# Side-chain changes in a minibinder against a Lactobacillaceae HTH domain-containing protein

The starting design is a 94-residue minibinder that lays two helices against its target, a helix-turn-helix (HTH) domain-containing protein from Lactobacillaceae. All structures and binding effects described here are computed, and none has been measured.

Target sequence: MKNRSTQEKVLLELLTNLDTWVSGDYLARKFQVSRETIWKAINNLKNKRDYPIASRKKRGYMLHTAPY

Starting design: MSILDILSKYFKLAQEFIRKFGGSPKSRDVFRFGQNLAKAVARAFLSEDDEIFDRYIKELEEEAKKLSPSARKEAEEAIKELIELRKDLEEEEQ

Predicted structure:
Amino acid sequence: MKNRSTQEKVLLELLTNLDTWVSGDYLARKFQVSRETIWKAINNLKNKRDYPIASRKKRGYMLHTAPY
Amino acid sequence: MSILDILSKYFKLAQEFIRKFGGSPKSRDVFRFGQNLAKAVARAFLSEDDEIFDRYIKELEEEAKKLSPSARKEAEEAIKELIELRKDLEEEEQ
Repeated sequence: MKNRSTQEKVLLELLTNLDTWVSGDYLARKFQVSRETIWKAINNLKNKRDYPIASRKKRGYMLHTAPY
Repeated sequence: MSILDILSKYFKLAQEFIRKFGGSPKSRDVFRFGQNLAKAVARAFLSEDDEIFDRYIKELEEEAKKLSPSARKEAEEAIKELIELRKDLEEEEQ
């Protein structure tokens, strides 16, 4: 059994969908957590780990490879 | 070394690969390889079946053949590291 935090699960999902939008609702349902928990995980990845994650209210989140 | 640290290392490696080689006539091939390398790192953690993972590795190898000699050399080294990562992860799960 693999014990992964929500932050780890979210990062893995964004990486498999690199450069593609992933819905916050989809993430919350897949990992059985609240939208707020997803938002906190995304913010930790952005602010503490410097991942280039774009956020759009109706699109969700996208990890991207663009340099800026 | 945590999963977040491992993923960060390989994502940064993909970004650096794209930065280093992406300003050439083969920039589209470089971008595709870097993008697919980063995806494959996540799949090293997620793939349930070695055959599925091996398919991603074979795709990376084919993408590497399209690169310049210097970029191909670095791409092939990255692929080797990814294969070793997968083996280490499977041993850890045993």

On binder helix 1, Ile3, Leu4, Leu7 and Phe11 cover a largely nonpolar target surface that includes Leu11, Leu12, Leu15, Tyr51, Pro52 and Leu63. Binder Asp5 forms a salt bridge with target Arg49. From helix 2, binder Gln35 and Lys39 meet target Leu18, Ala42 meets target Leu15, and Phe45 and Leu46 meet target Leu12. In the binder's tail, Glu93 touches target Lys2.

Each mutant is made from, and compared with, the incumbent, meaning the best design so far. All changes are in the binder.

## Mutant 1

Per the model, p.Ile3Tyr/p.Gln35Val probably impairs recognition of the target severely. Binder Tyr3 still touches target Glu8 but loses the isoleucine's contact with target Leu12. Binder Val35 stays against target Leu18 but has no polar group to hydrogen-bond with target Asp19. Either loss could contribute.

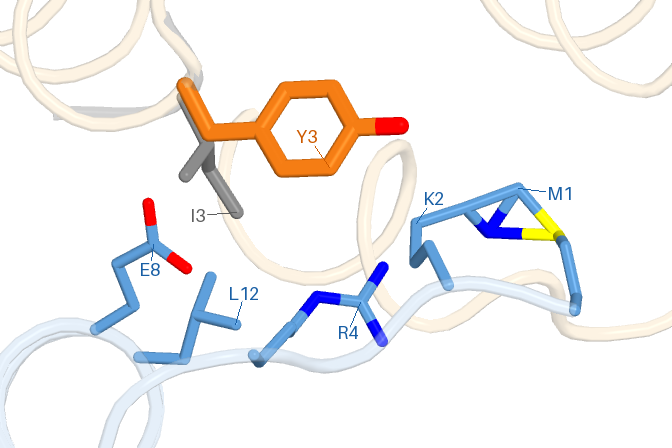
The p.Ile3Tyr site with target Arg4, Glu8 and Leu12, showing the old side chain in gray, the new one in orange and target residues in blue. Throughout, dashed lines are the polar contacts of just the one model drawn; the text goes by what most predictions agree on, which may be fewer bonds.

## Mutant 2

Taken together, p.Leu7Tyr/p.Phe45Leu is predicted to disfavor binding strongly. The mutant cannot be placed reliably on the target, so its contacts are unknown. In the incumbent, binder Leu7 nestles among target Leu11, Leu12 and Leu15, which may leave little room for a ring with a polar tip.

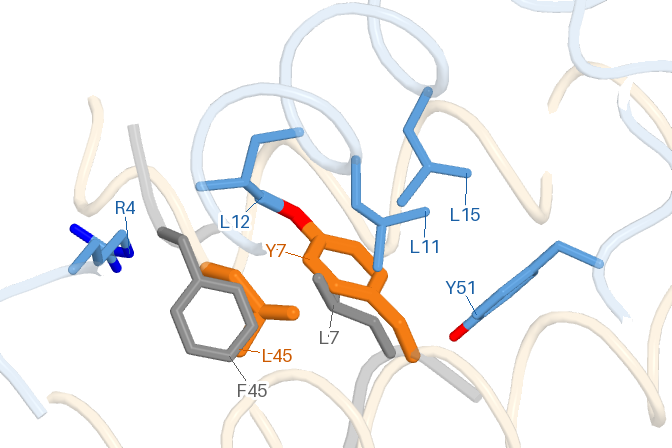
The p.Leu7Tyr/p.Phe45Leu sites with target Arg4, Leu11, Leu12 and Leu15.

## Mutant 3

The pair p.Phe45Leu/p.Glu93Asp likely makes a looser binder than the incumbent, as modeled. Binder Leu45 keeps the backbone hydrogen bond to target Arg4 but no longer reaches target Leu12. A new salt bridge from binder Asp93 to target Lys2 apparently fails to compensate. The milder decline suggests that Tyr7 added to the damage in mutant 2.

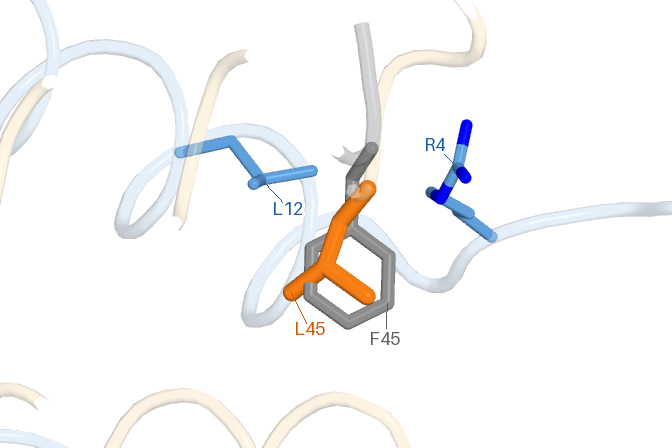
The p.Phe45Leu site with target Arg4 and Leu12.

## Mutant 4

Modeled here is p.Leu4Asn/p.Ser8Tyr/p.Ala38Trp, which appears to impair binding greatly. No dependable arrangement of the complex emerges. Binder Leu4 ordinarily lies against target Gln7, Glu8 and Arg49, and asparagine offers less nonpolar surface. The new rings may also crowd target Tyr51, beside binder position 8, and target Leu15 and Leu18, beside position 38.

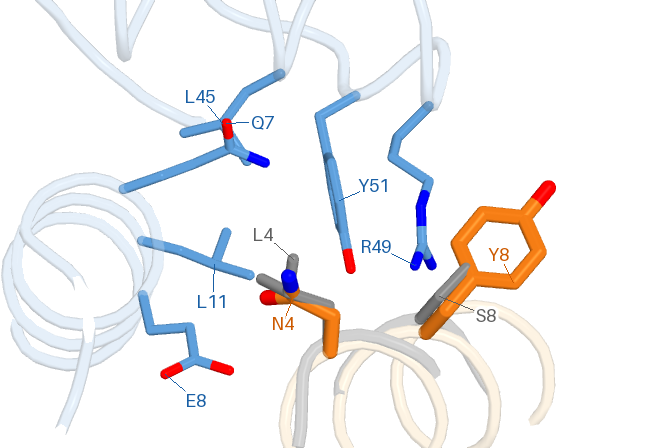
The p.Leu4Asn/p.Ser8Tyr sites with target Gln7, Glu8, Arg49 and Tyr51.

## Mutant 5

According to the model, p.Leu4Ala/p.Leu7Phe/p.Gln35Leu probably harms recognition badly. Its placement is too uncertain to read contacts. Alanine shortens binder position 4, phenylalanine enlarges position 7 against the target's leucines, and Leu35 cannot hydrogen-bond with target Asp19. Their separate effects are unresolved.

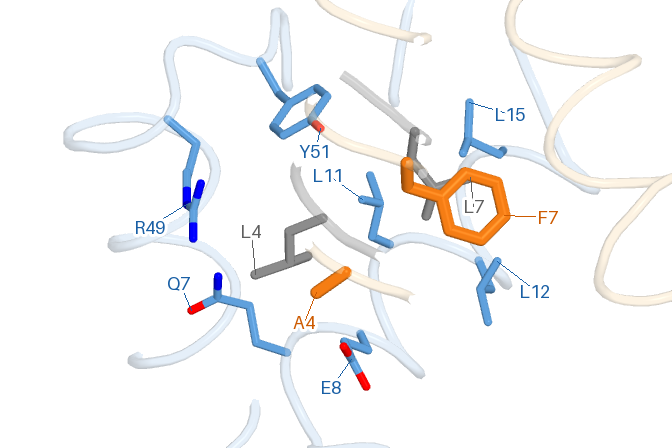
The p.Leu4Ala/p.Leu7Phe sites with target Gln7, Leu11, Leu12, Leu15 and Arg49.

## Mutant 6

Taken as a whole, p.Phe11Tyr/p.Lys39Arg/p.Arg43Leu is predicted to favor binding. Binder Tyr11 preserves the ring's contacts with target Leu15, Tyr51, Pro52 and Leu63, while its hydroxyl adds a hydrogen bond to the backbone of target His64. Binder Arg39 trades target Leu18 for Thr16, and binder Leu43 settles against that threonine, which Arg43 only grazed.

Elsewhere, binder Ser8 gains a side-chain hydrogen bond to target Tyr51, and binder Phe31 meets target Thr65. Adding polar bonds while keeping the ring's packing plausibly helps, but no single change can be credited. All three changes are carried forward in the new incumbent.

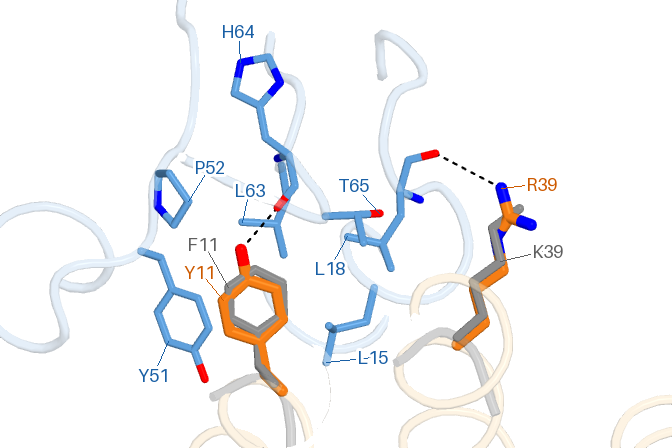
The p.Phe11Tyr/p.Lys39Arg sites with target Leu15, Leu18, Tyr51, Pro52, Leu63 and His64.

## Mutant 7

Relative to the incumbent, p.Tyr11His/p.Phe45Met is expected to give a much looser binder. Binder His11 hydrogen-bonds to the backbone of target His64 and Thr65, but the smaller ring leaves target Leu15. Binder Met45 loses target Leu12, and binder Ser8 loses its side-chain bond to target Tyr51. The added polar bonding seems a poor exchange for nonpolar coverage.

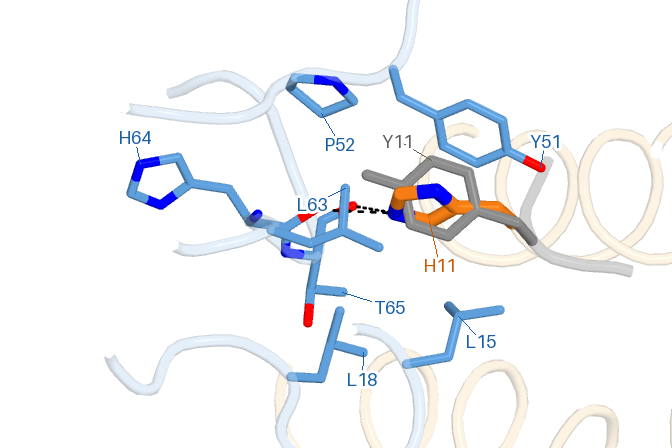
The p.Tyr11His site with target Leu15, Tyr51, His64 and Thr65.

## Mutant 8

The modeled changes are p.Tyr11Leu/p.Arg39Glu, and they appear to weaken binding sharply. Binder Leu11 retains target Tyr51, Pro52 and Leu63 but loses both the Leu15 contact and the His64 hydrogen bond. Binder Glu39 touches target Thr16 and Leu18, so the lost contacts point more toward position 11, although the charge reversal may also matter.

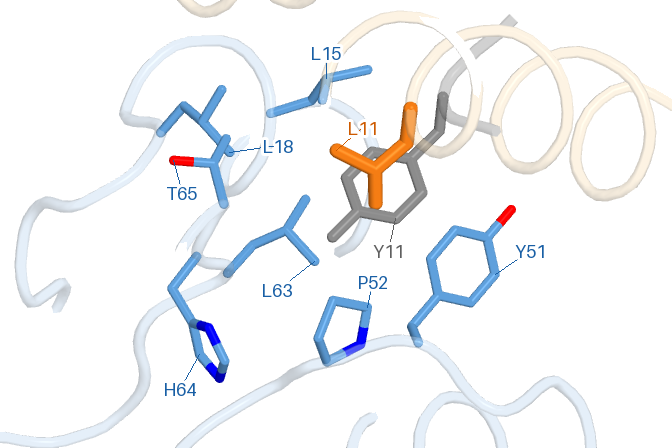
The p.Tyr11Leu site with target Leu15, Tyr51, Pro52, Leu63 and His64.

## Mutant 9

In the model, p.Tyr11Leu/p.Leu46Tyr probably impairs recognition severely. Binder Leu11 again gives up target Leu15 and His64. Binder Tyr46 keeps target Leu12, adds Thr16 and hydrogen-bonds to Glu13, without rescuing the design. A similar decline with different accompanying changes implicates the shared leucine.

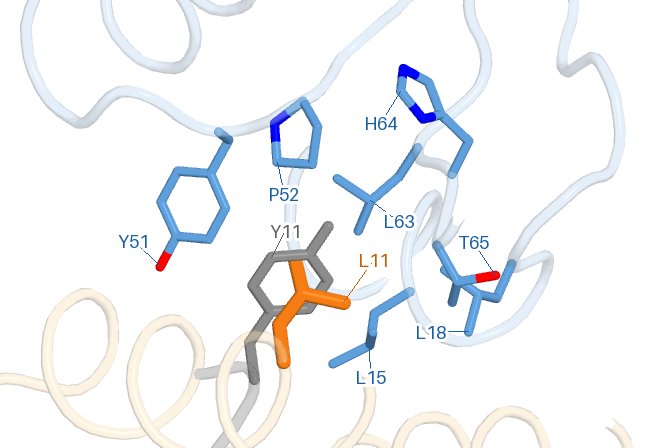
The p.Tyr11Leu site with target Leu15, Pro52, Leu63 and His64.

## Mutant 10

As a set, p.Tyr11Phe/p.Phe45Lys/p.Glu93Asp is computed to disfavor binding heavily. Binder Phe11 keeps the ring contacts but cannot bond to the backbone of target His64. Binder Lys45 abandons target Leu12 and brings positive charge near target Lys2, while binder Asp93 loses the salt bridge that Glu93 makes with that lysine in the incumbent. The value of the tyrosine hydroxyl is therefore not isolated.

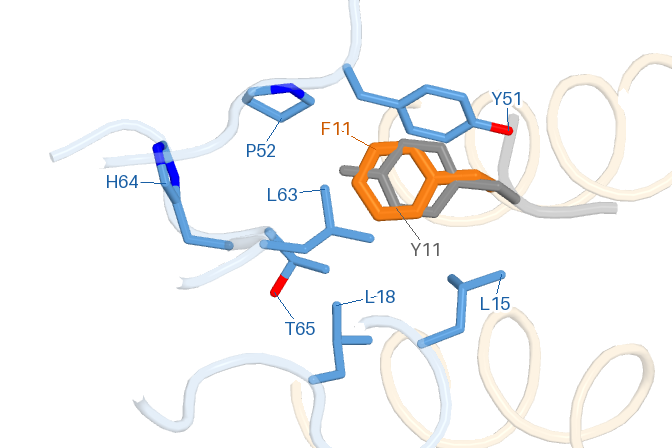
The p.Tyr11Phe site with target Leu15, Tyr51, Pro52 and His64.

## Mutant 11

The combination p.Ser8Val/p.Gln35Thr/p.Ala42Val likely yields a far looser binder in the model. The complex has no trustworthy geometry. Binder Val8 lacks a hydroxyl for target Tyr51, Thr35 may be too short to reach target Asp19, and Val42 adds bulk where alanine already touches target Leu12 and Leu15.

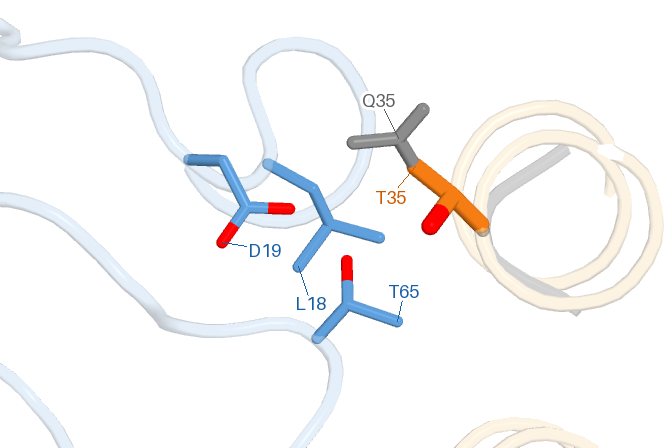
The p.Gln35Thr site, with the mutant laid onto the incumbent's pose, beside target Leu18, Asp19 and Thr65.

## Mutant 12

The pair modeled here, p.Ile3Leu/p.Gln35Lys, appears to leave binding about the same. Binder Leu3 matches the isoleucine's contacts with target Arg4 and Glu8. Binder Lys35 stays against target Leu18 and Thr65 and replaces the hydrogen bond to target Asp19 with a salt bridge. Binder Phe45 slips off target Leu12, possibly offsetting a gain. Neither change is kept.

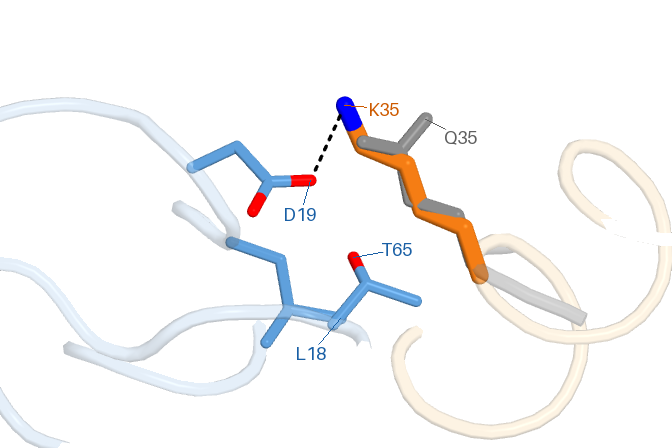
The p.Gln35Lys site with target Leu18, Asp19 and Thr65.

## Mutant 13

Per the model, p.Tyr11Arg/p.Ala42Arg probably disrupts recognition severely. The binder's position on the target is unresolved. Both changes put long, charged side chains where the incumbent touches target Leu15, a nonpolar setting that probably suits them poorly.

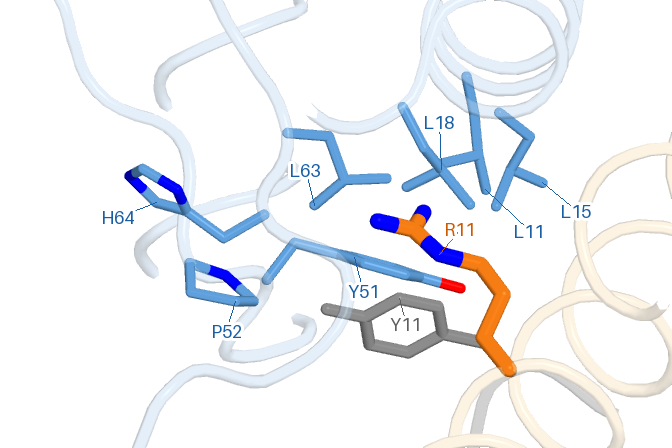
The p.Tyr11Arg site, with the mutant laid onto the incumbent's pose, beside target Leu15, Tyr51, Pro52 and Leu63.

## Mutant 14

Taken together, p.Gln35Lys/p.Glu93Gly is predicted to favor binding. Binder Lys35 again lays its hydrocarbon stem against target Leu18 and Thr65 and pairs its charge with target Asp19. Binder Gly93 gives up the salt bridge to target Lys2, suggesting that this bond is dispensable. Because Lys35 also appears in the neutral mutant 12, either Gly93 helps here or Leu3 masks a benefit there. Both changes enter the new incumbent.

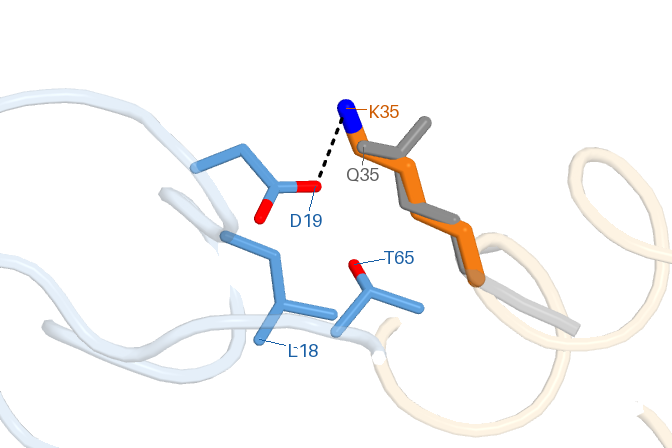
The p.Gln35Lys site with target Leu18, Asp19 and Thr65.

## Mutant 15

By prediction, p.Ser2Arg/p.Gln94Glu makes the binder neither tighter nor looser than the incumbent. Binder Ser2 only brushes target Arg49, and Arg2 finds no lasting partner. Binder Glu94 loses a backbone hydrogen bond to target Arg4 and merely skims target Met1 and Lys2. These terminal positions seem to contribute little, and the incumbent stands.

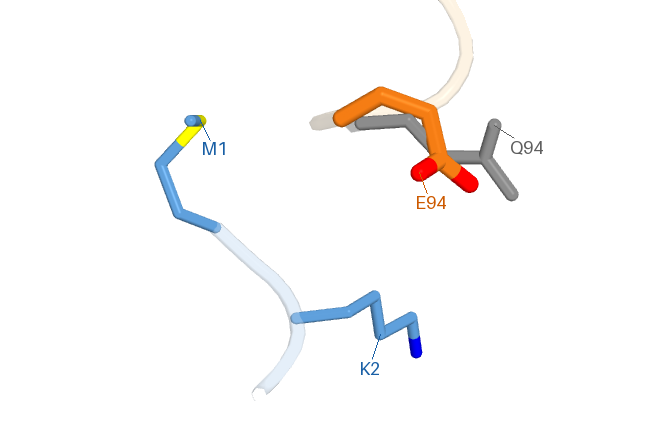
The p.Gln94Glu site with target Met1 and Lys2.

## Mutant 16

This case models p.Leu4Phe/p.Lys35Tyr/p.Ala42Ser, which appears to impair binding greatly. No reliable docking results. Binder Phe4 may fit poorly among target Gln7, Glu8 and Arg49, Tyr35 cannot form a salt bridge with target Asp19, and Ser42 puts a hydroxyl beside nonpolar target Leu15.

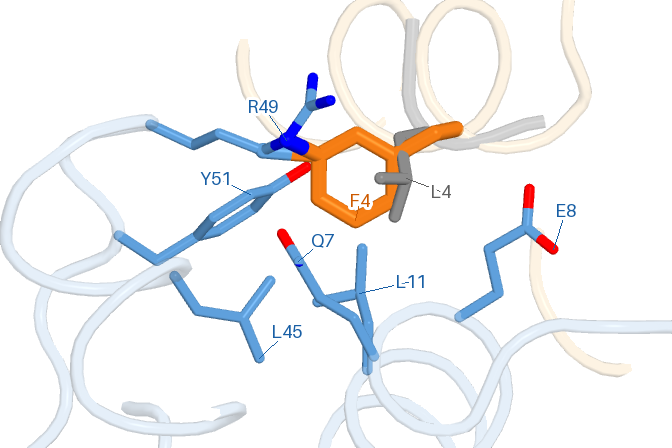
The p.Leu4Phe site with target Gln7, Glu8 and Arg49.

## Mutant 17

According to the model, p.Phe31Leu/p.Gly93Glu probably impairs recognition. Binder Leu31 still touches target Thr65, and binder Glu93 restores the salt bridge to target Lys2, so the contacts do not explain the decline. The result fits a preference for glycine at position 93, but loss of the ring at position 31 could equally be responsible.

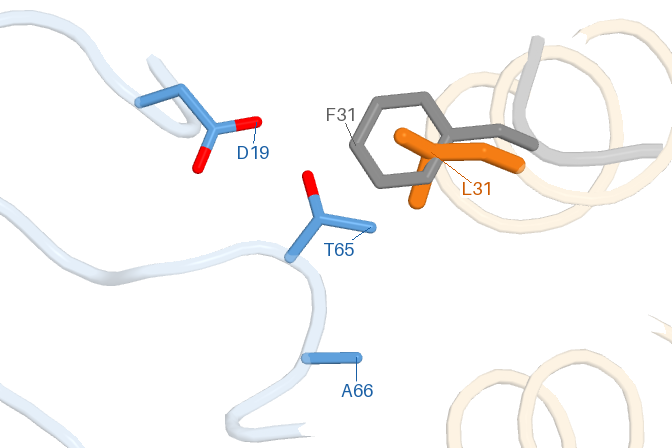
The p.Phe31Leu site with target Asp19, Thr65 and Ala66.

## Mutant 18

As a group, p.Ile3Tyr/p.Ala38Tyr/p.Ala42Tyr is predicted to disfavor binding strongly. The mutant finds no well-defined seat on the target. Binder Ile3 normally meets target Arg4 and Glu8, and both alanines lie near target Leu15. Large rings in place of methyl groups may hold helix 2 away from this surface.

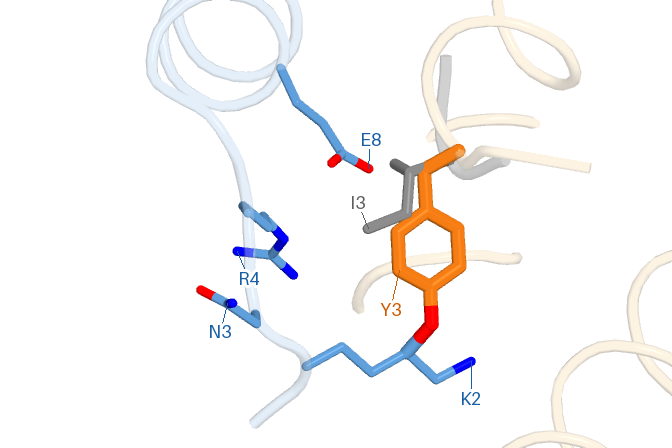
The p.Ile3Tyr site with target Lys2, Arg4 and Glu8.

## Mutant 19

Against the incumbent, p.Leu4Asp/p.Lys35His/p.Gln94Tyr is expected to make a much looser binder. Binder Asp4 gains a salt bridge with target Arg49 but loses target Gln7 and Glu8, and the latter may repel it. Binder His35 hydrogen-bonds to target Asp19 and Thr65 in place of the salt bridge. Binder Tyr94 loses the backbone bond to target Arg4, a loss tolerated in mutant 15, so positions 4 and 35 are likelier causes.

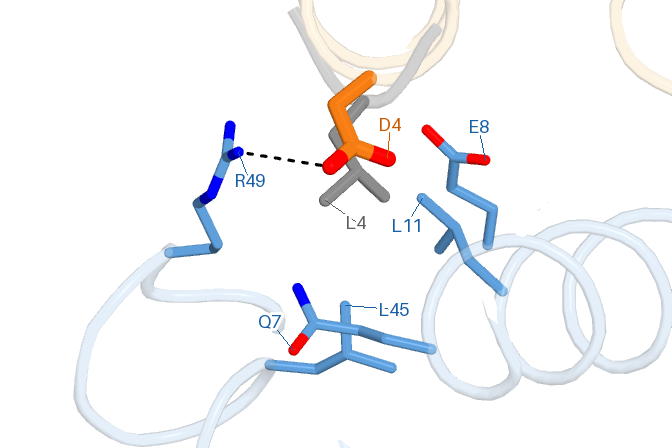
The p.Leu4Asp site with target Gln7, Glu8 and Arg49.

## The best design

The best design is mutant 14, which differs from the start by p.Phe11Tyr/p.Gln35Lys/p.Lys39Arg/p.Arg43Leu/p.Glu93Gly. It is predicted to bind far better than the starting design, and its interface is modeled with confidence.

Final sequence: MSILDILSKYYKLAQEFIRKFGGSPKSRDVFRFGKNLARAVALAFLSEDDEIFDRYIKELEEEAKKLSPSARKEAEEAIKELIELRKDLEEEGQ

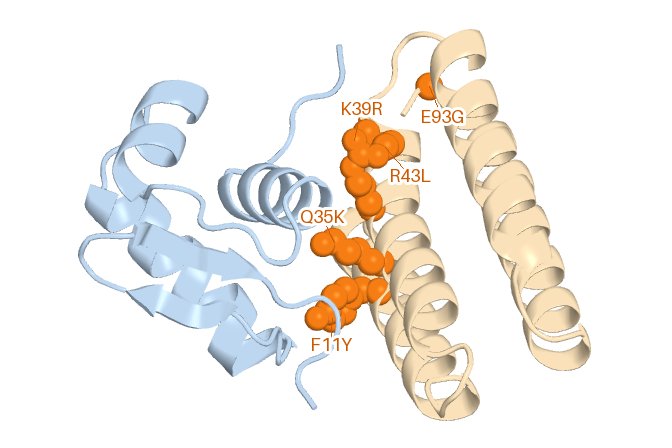
The whole final complex, with the target in pale blue, the binder in pale orange and side chains that differ from the start as orange spheres.

## What the target wants from a binder

Every mutant combines changes, so preferences at single positions remain inferences. The predictions favor close nonpolar coverage of target Leu11, Leu12 and Leu15, supplied by binder Leu7, Ala42, Phe45 and Leu46, with Leu4 alongside against target Gln7, Glu8 and Arg49. At binder position 11 they favor tyrosine, which both covers target Leu15, Tyr51, Pro52 and Leu63 and bonds to the backbone of His64.

Around this core, the favored design pairs binder Asp5 with target Arg49, Ser8 with target Tyr51, and Lys35 with target Asp19. Binder Arg39 and Leu43 rest on target Thr16, and Phe31 on target Thr65. Position 3 accepts isoleucine or leucine, the termini seem tolerant, and a salt bridge to target Lys2 appears unnecessary.

The predictions disfavor aromatic rings at binder positions 3 and 7, added bulk at 8 and 38, replacement of Leu4, Ala42 or Phe45, and charge beside target Leu15. Above all, they argue against gaining a polar bond at the cost of contact with the target's leucines.